Designing a minibinder for a Flammeovirga T9SS type A sorting domain

This site poses a mixed chemical problem: greasy side chains on strands and loops lie among exposed backbone groups, lysines and arginines, so a partner must cover nonpolar surface without stranding polar atoms. The target is a T9SS type A sorting domain-containing protein from Flammeovirga, possibly just one domain of it, and the binder is an 86-residue helical miniprotein.

Target sequence: MLLKKIKRSKKKNTSQNKWMVYPTLVYDITKIHTPLPTDKFSICIKCINDKIIFESEGCGITDINMSKFDKGIYNIYIHYKGGQYYSRVLKR

Starting binder: SEEREEKLEAVIKMIFEIIDEAAEELSKKYDPKIVERVKKEMKKEFAEFLEDLNEDGQLEIFVKSEDPKEIIYDAFENNAEYVQQQ

This is the structural model for those sequences.
Amino acid sequence: MLLKKIKRSKKKNTSQNKWMVYPTLVYDITKIHTPLPTDKFSICIKCINDKIIFESEGCGITDINMSKFDKGIYNIYIHYKGGQYYSRVLKR
Amino acid sequence: SEEREEKLEAVIKMIFEIIDEAAEELSKKYDPKIVERVKKEMKKEFAEFLEDLNEDGQLEIFVKSEDPKEIIYDAFENNAEYVQQQ
């Protein structure tokens, strides 16, 4: 007996399925977006002179509160199992 | 002071020109309608950022950054990628 092919409607992809930091112009809070809600990571934020100013860990979509950071340019490094992600942000 | 406002206006003009250049390049990679929306948002956000820096006396430090084009391009592409994935 042949399995009946199930025709599926095209699903519109509207979810964040990638590692991302957004927004990158930040008043107070930026978010770490993970592909899965169970994804774990560590985060390291350095100012432009490479000094580490923040380190933490997270799981899934995670808020990073930058409200007390001085205005300027920061480098955000995210490390996870199997890779890393890098983003530059501007603190307003 | 009038001199500080003239410097601010000149820096804003320079940054807007860089944003326009980045938009032209990114329109080759992303939907031009998305790029146009992001371009307008970038100009607004950067003008406000530069005004804040100028109020704090930090405008010249930012202008002396070695990579203003790289900073703007990275932010622009991040925003375009985010909007496209929505």

Every structure here, and every effect of a sequence change, is inferred by computation rather than measured. Replacements are always in the binder, and each variant is compared with the template, the best design up to that point. Initially, binder helices 2 and 4 make most of the contacts.

What comes of Y82W+Q85Y, near the end of helix 4? Predicted binding is greatly improved, and this variant becomes the template. Trp82 keeps the old tyrosine's packing against the target's Met20 and Tyr22 and also reaches His33. Binder Tyr85 only grazes the target, whereas the glutamine rested on its Gln16. The broader ring at 82 is the likelier contributor, though the two are not separated.

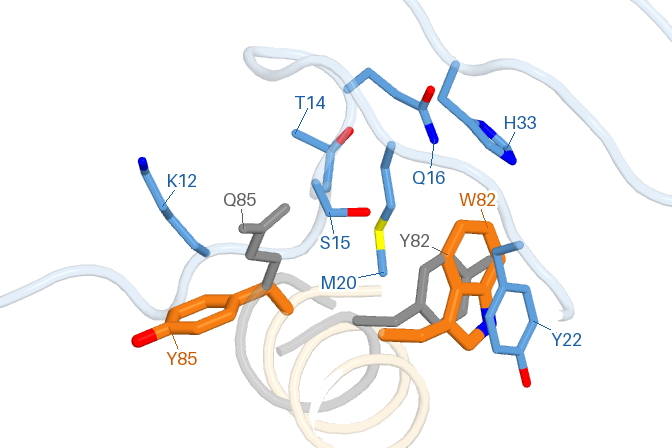
Y82W+Q85Y near target Met20, Tyr22 and His33, with old side chains gray, new ones orange and target residues blue. These views use one predicted model apiece and draw its polar contacts as dashes; the discussion ignores those that don't recur across predictions.

How does E48D+E81D, shortening an acid in each of helices 2 and 4, fare? Predicted affinity decreases sharply, so the template stands. Asp48 loses the glutamate's salt bridge to the target's Arg92, probably for lack of reach. Asp81 still meets target Lys18 and Met20, but binder Met42 and Asn79 lose contacts, so the cost may be spread out.

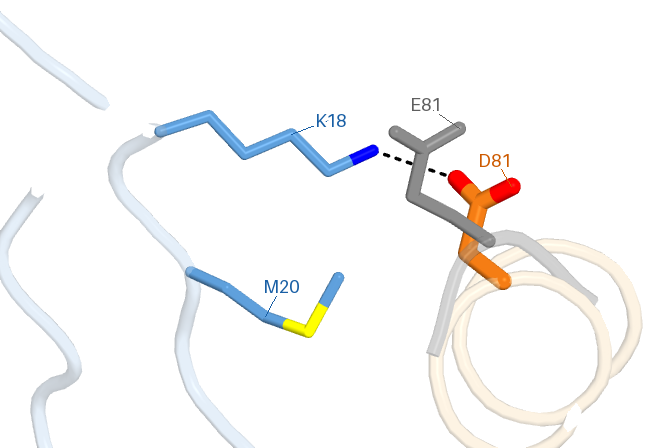
E81D with target Lys18 and Met20.

What happens with E48Q+Y85Q, which puts glutamine in both helices? The variant underperforms in silico and is set aside. The binder adopts a different pose, with Gln48 hydrogen-bonding to the target's Arg88 instead of pairing with Arg92, and Gln85 finding no lasting partner. Losing the charge may have loosened the original placement.

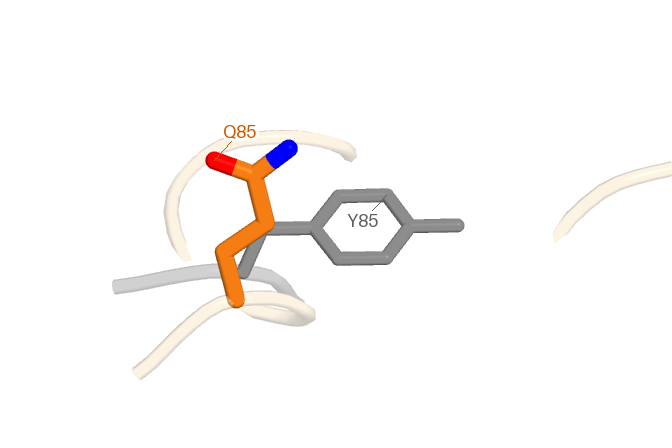
Y85Q, with the old binder laid onto the new pose and no target residue near enough to draw.

What does D74N+A75I do in the middle of helix 4? It is predicted to be advantageous, and both replacements enter the template. Ala75 hardly reached the target, but Ile75 packs against its Thr24, Leu25, Arg88, Val89 and Leu90 and makes a backbone hydrogen bond with Thr24. Asn74 trades a salt bridge to target Arg88 for a hydrogen bond to that residue's backbone. The pose shifts, bringing binder Glu45 to target Tyr27 and Arg92. Filling an underused nonpolar patch plausibly helps, though the credit is shared.

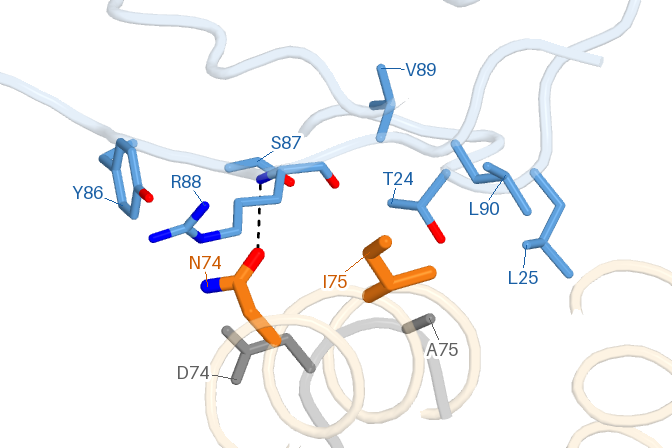
D74N+A75I with target Thr24, Leu25, Arg88, Val89 and Leu90.

And E81Y+Q86Y, adding aromatic rings near the C-terminus? Predicted binding is strongly reduced, and neither is kept. Tyr86 gains contacts with the target's Tyr22 and His33, but Tyr81, although still on Met20, cannot form the glutamate's salt bridge with Lys18. Binder Glu48 also loses its bridge to target Arg92. The added packing apparently fails to repay these losses.

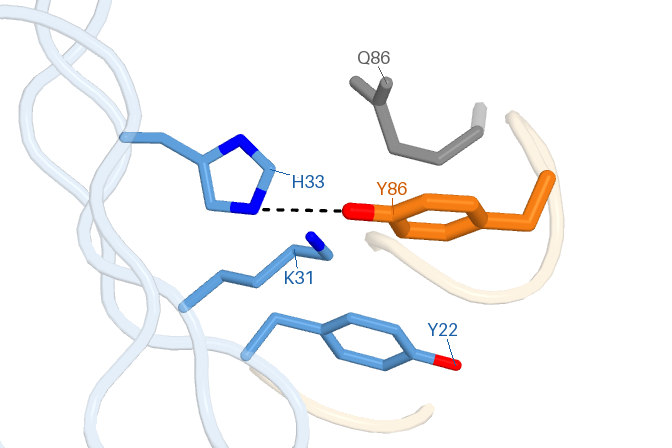
Q86Y with target Tyr22, Lys31 and His33, the old binder laid onto the new pose.

Where does F49V+F62W+D67Q, spanning helix 2, helix 3 and the following loop, lead? It underperforms badly in silico and is dropped. Val49 holds the target's Leu90 but loses the phenylalanine's contacts with Gly72 and Ile73. Trp62 now presses on target Ile48 and Ile73, while position 67 stays off the interface. Binder Glu45 and Glu48 lose polar links to target Tyr27 and Arg92, respectively. The bulky tryptophan may disturb the fit, but no single cause is established.

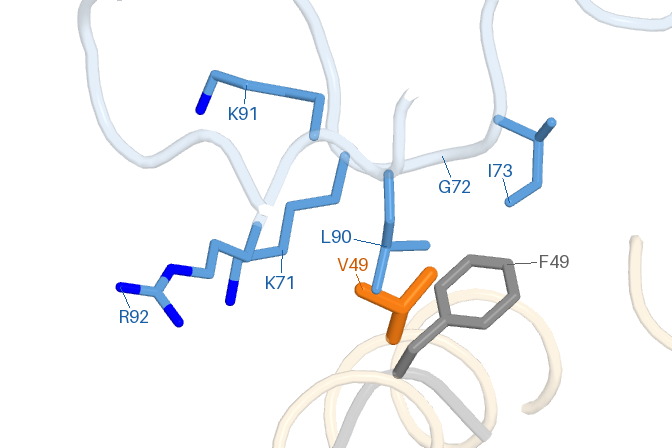
F49V with target Gly72, Ile73 and Leu90.

What about F46L+E81D, with smaller side chains in helices 2 and 4? Predicted affinity decreases, leaving the template as it is. Phe46 lay against the target's Leu90, which Leu46 only brushes, suggesting that this spot needs the ring's reach. Asp81 retains target Lys18 and Met20, so contacts reveal no cost there, although one is possible.

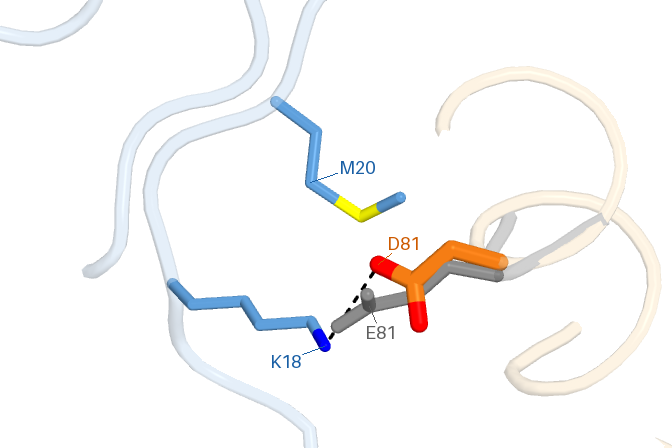
E81D beside target Lys18 and Met20.

How does K40R+N79E+Y85N compare? It outperforms the template in silico and takes its place. Asn79 sat loosely by the target's Tyr22, Thr24 and Leu25. Glu79 packs against Tyr22 and Leu25 and hydrogen-bonds to the Thr24 side chain and the backbone of Thr24 and Leu25. A carboxylate suits exposed backbone NH groups, making this the likeliest source of the gain. Position 40 stays out of contact, and position 85 loses a backbone hydrogen bond to target Ser15.

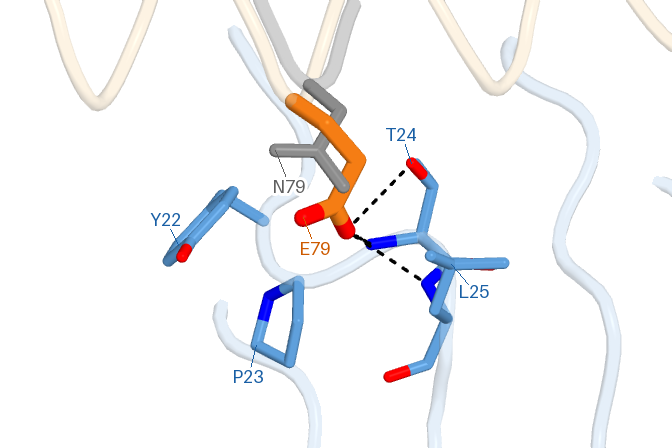
N79E with target Tyr22, Pro23, Thr24 and Leu25.

What follows from F46W+E79K, a larger ring and a reversed charge? The pair is predicted to be severely damaging and is discarded. No reliable pose emerges, so new contacts cannot be read. Lysine could not accept the hydrogen bonds that Glu79 takes from the target's loop, and tryptophan might crowd target Leu90, but both explanations are inferences.

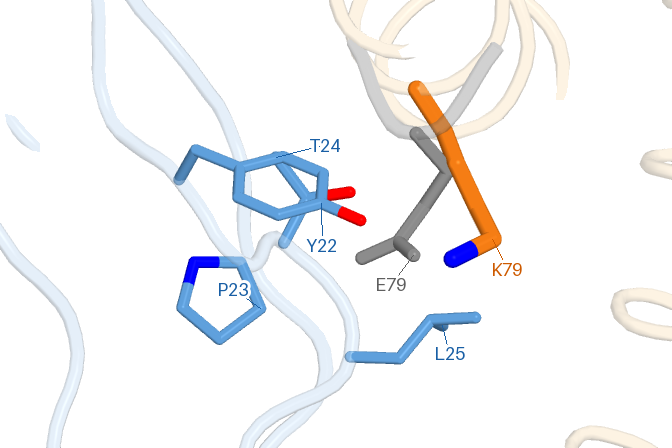
E79K with target Tyr22, Pro23, Thr24 and Leu25.

How does helix 4 respond to E70F+I75M+W82R? Predicted binding is drastically reduced, and the template stays. The binder's placement is too uncertain to interpret. The variant removes Glu70's charge pairing with the target's Arg88, Ile75's branched shape against Leu25 and Leu90, and Trp82's ring by Met20 and Tyr22, so the loss cannot be pinned on one.

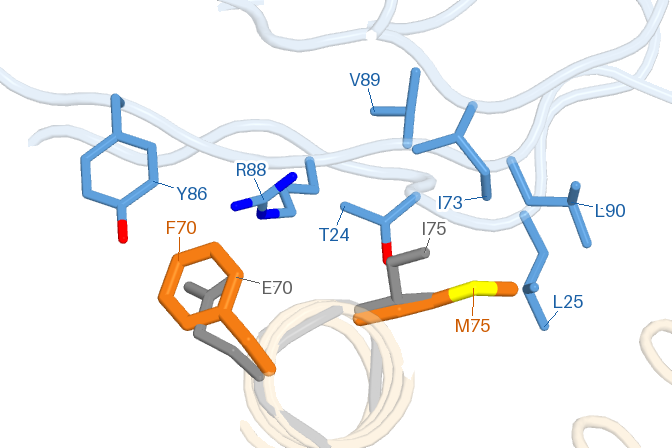
E70F+I75M laid onto the earlier pose, with target Leu25, Ile73, Arg88 and Leu90.

What is the effect of E48D+Q86S, in helix 2 and at the C-terminus? Predicted binding is essentially unchanged, and the variant is not adopted. In this template Glu48 has no stable partner and Gln86 only skims the target's Gln16, so shortening them forfeits little. The earlier E48D variant, by contrast, had a salt bridge to lose and also altered position 81.

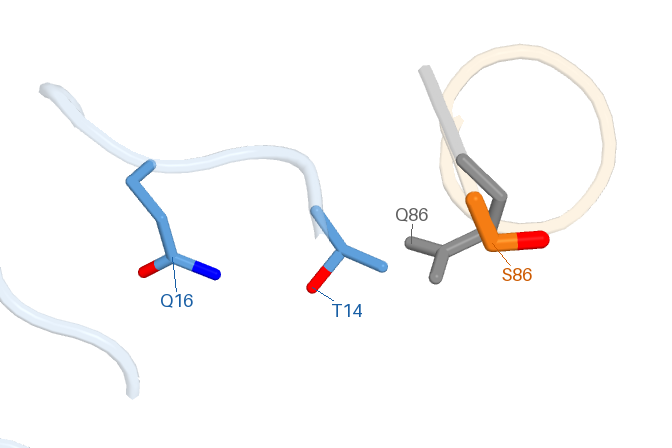
Q86S with target Thr14 and Gln16.

What does F46S+E79K bring? Predicted affinity decreases steeply, and the template is retained. Ser46 no longer reaches the target's Leu90, while Lys79 loses the hydrogen bonds to Thr24 and Leu25 and merely grazes Tyr22. The pose shifts as well. Both lysine variants fare poorly, consistent with a need for an acceptor at 79, though both also replace Phe46.

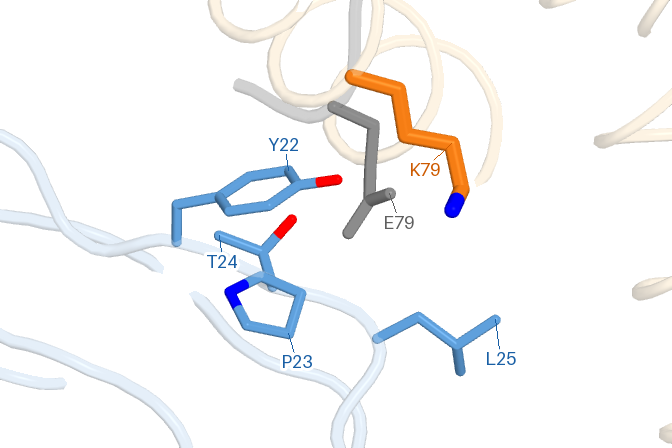
E79K beside target Tyr22, Thr24 and Leu25.

How does E41K+I71A, in helices 2 and 4, turn out? Predicted binding is improved, and this becomes the template. Lys41 packs against the target's Leu25, which the glutamate scarcely met, and Ala71 keeps the isoleucine's contacts with target Ile73 and Arg88. Binder Phe49 and Asp52 gain target Lys71, and Glu48 gains Arg92, though Phe49 leaves Ile73. A smaller residue at 71 may let the helices settle better, but neither replacement is tested alone.

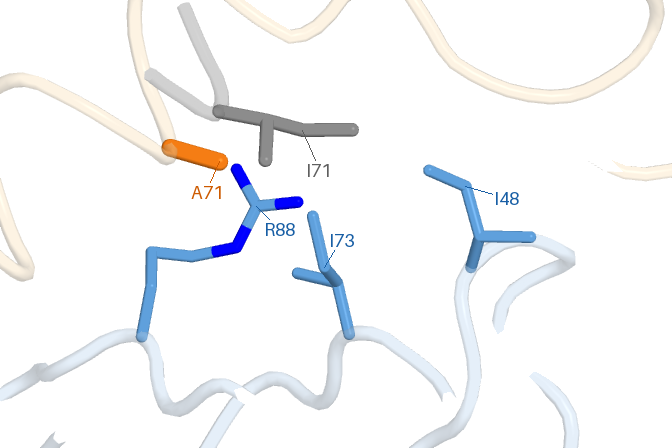
I71A with target Ile48, Ile73 and Arg88.

What happens with E9Q+F49V, in helices 1 and 2? The pair is predicted to be tolerated, without displacing the template. Position 9 is off the interface. Val49 gives up the target's Lys71 and Gly72 but keeps Leu90 and adds Arg92, while binder Asp52 forms a salt bridge to Lys71. The ring at 49 seems dispensable in this setting.

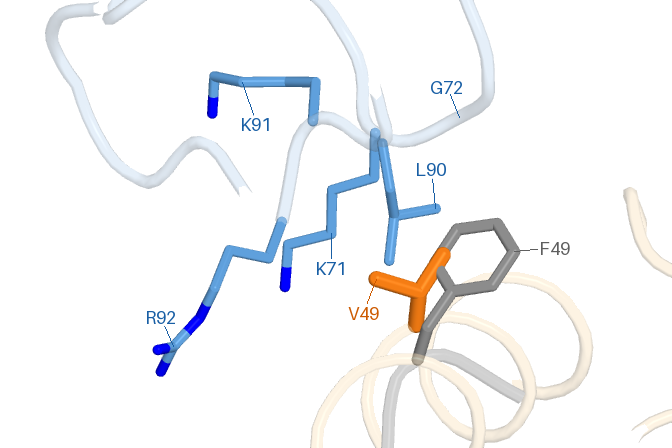
F49V with target Lys71, Gly72, Leu90 and Arg92.

And V63A+E70A, placing alanine in helices 3 and 4? It performs about the same in silico, so the template remains. Position 63 has no lasting contact either way. Ala70 loses the salt bridge to the target's Arg88, which suggests that this pairing adds little, perhaps because water competes for both charges.

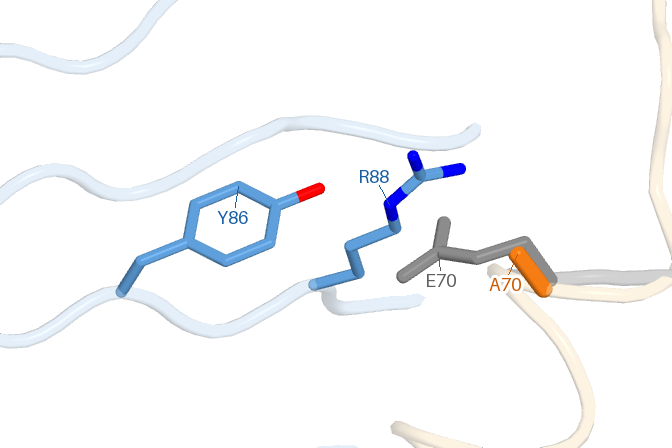
E70A with target Tyr86 and Arg88.

What does E45A+E70G+W82A do? It is predicted to be highly damaging and is not carried forward. Ala45 still touches the target's Leu25 and Arg92 but loses the Tyr27 hydrogen bond and Arg92 salt bridge. Ala82 stays near target Met20 and Tyr22 but no longer reaches His33. Since alanine was tolerated at 70, these losses are likelier causes than the missing Arg88 bridge, although glycine may also weaken the helix.

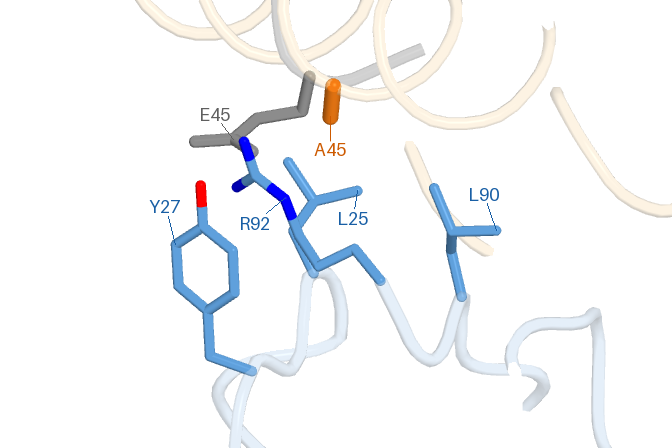
E45A with target Leu25, Tyr27, Leu90 and Arg92.

What comes of F49V+D56E, both in helix 2? Predicted affinity holds about level, and the template is kept. Val49 again rests on the target's Leu90 and Arg92 in place of Lys71 and Gly72, with binder Asp52 bridging to Lys71. Asp56 was marginal beside that lysine, so the lack of a partner for Glu56 probably matters little.

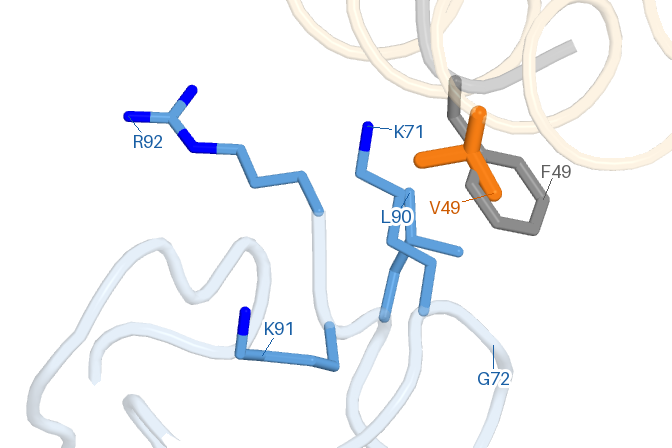
F49V beside target Lys71, Gly72, Leu90 and Arg92.

The best design overall is the E41K+I71A variant, which carries K40R+E41K+I71A+D74N+A75I+N79E+Y82W+Q85N relative to the start. Its predicted binding is greatly improved, and its interface is modelled with confidence.

Final binder: SEEREEKLEAVIKMIFEIIDEAAEELSKKYDPKIVERVKRKMKKEFAEFLEDLNEDGQLEIFVKSEDPKEAIYNIFENEAEWVQNQ

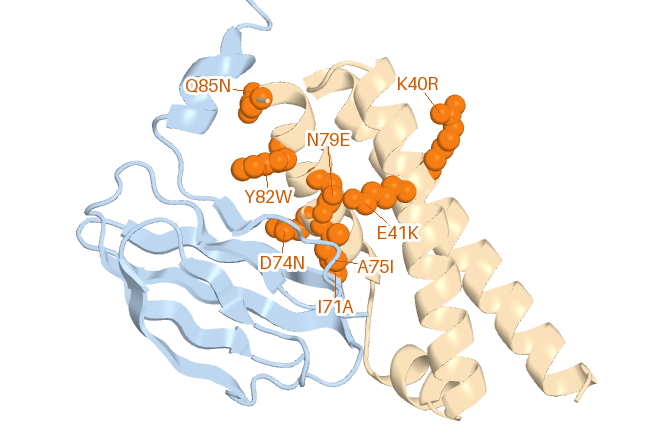
The final complex, with the target pale blue, the binder pale orange and side chains that differ from the start as orange spheres.

What, then, does this target want? The predictions favor an interface centred on binder helix 4, with the caveat that replacements were always tested in groups. They favor a branched hydrophobe at 75 against target Leu25 and Leu90, glutamate at 79 for the Thr24 and Leu25 backbone, and tryptophan at 82 over Met20, Tyr22 and His33. Binder Asn74 and Asn78 add hydrogen bonds along the target's strands, Glu81 pairs with its Lys18, and a small residue suits 71. On helix 2, they favor Phe46 against target Leu90, Lys41 against Leu25, and Glu45 bridging Tyr27 and Arg92.

Binder positions 49, 56, 63 and 70 appear more forgiving in the final design. The predictions argue against lysine at 79, replacing Phe46 or Glu81, and stripping the side chains at 45 and 82 together.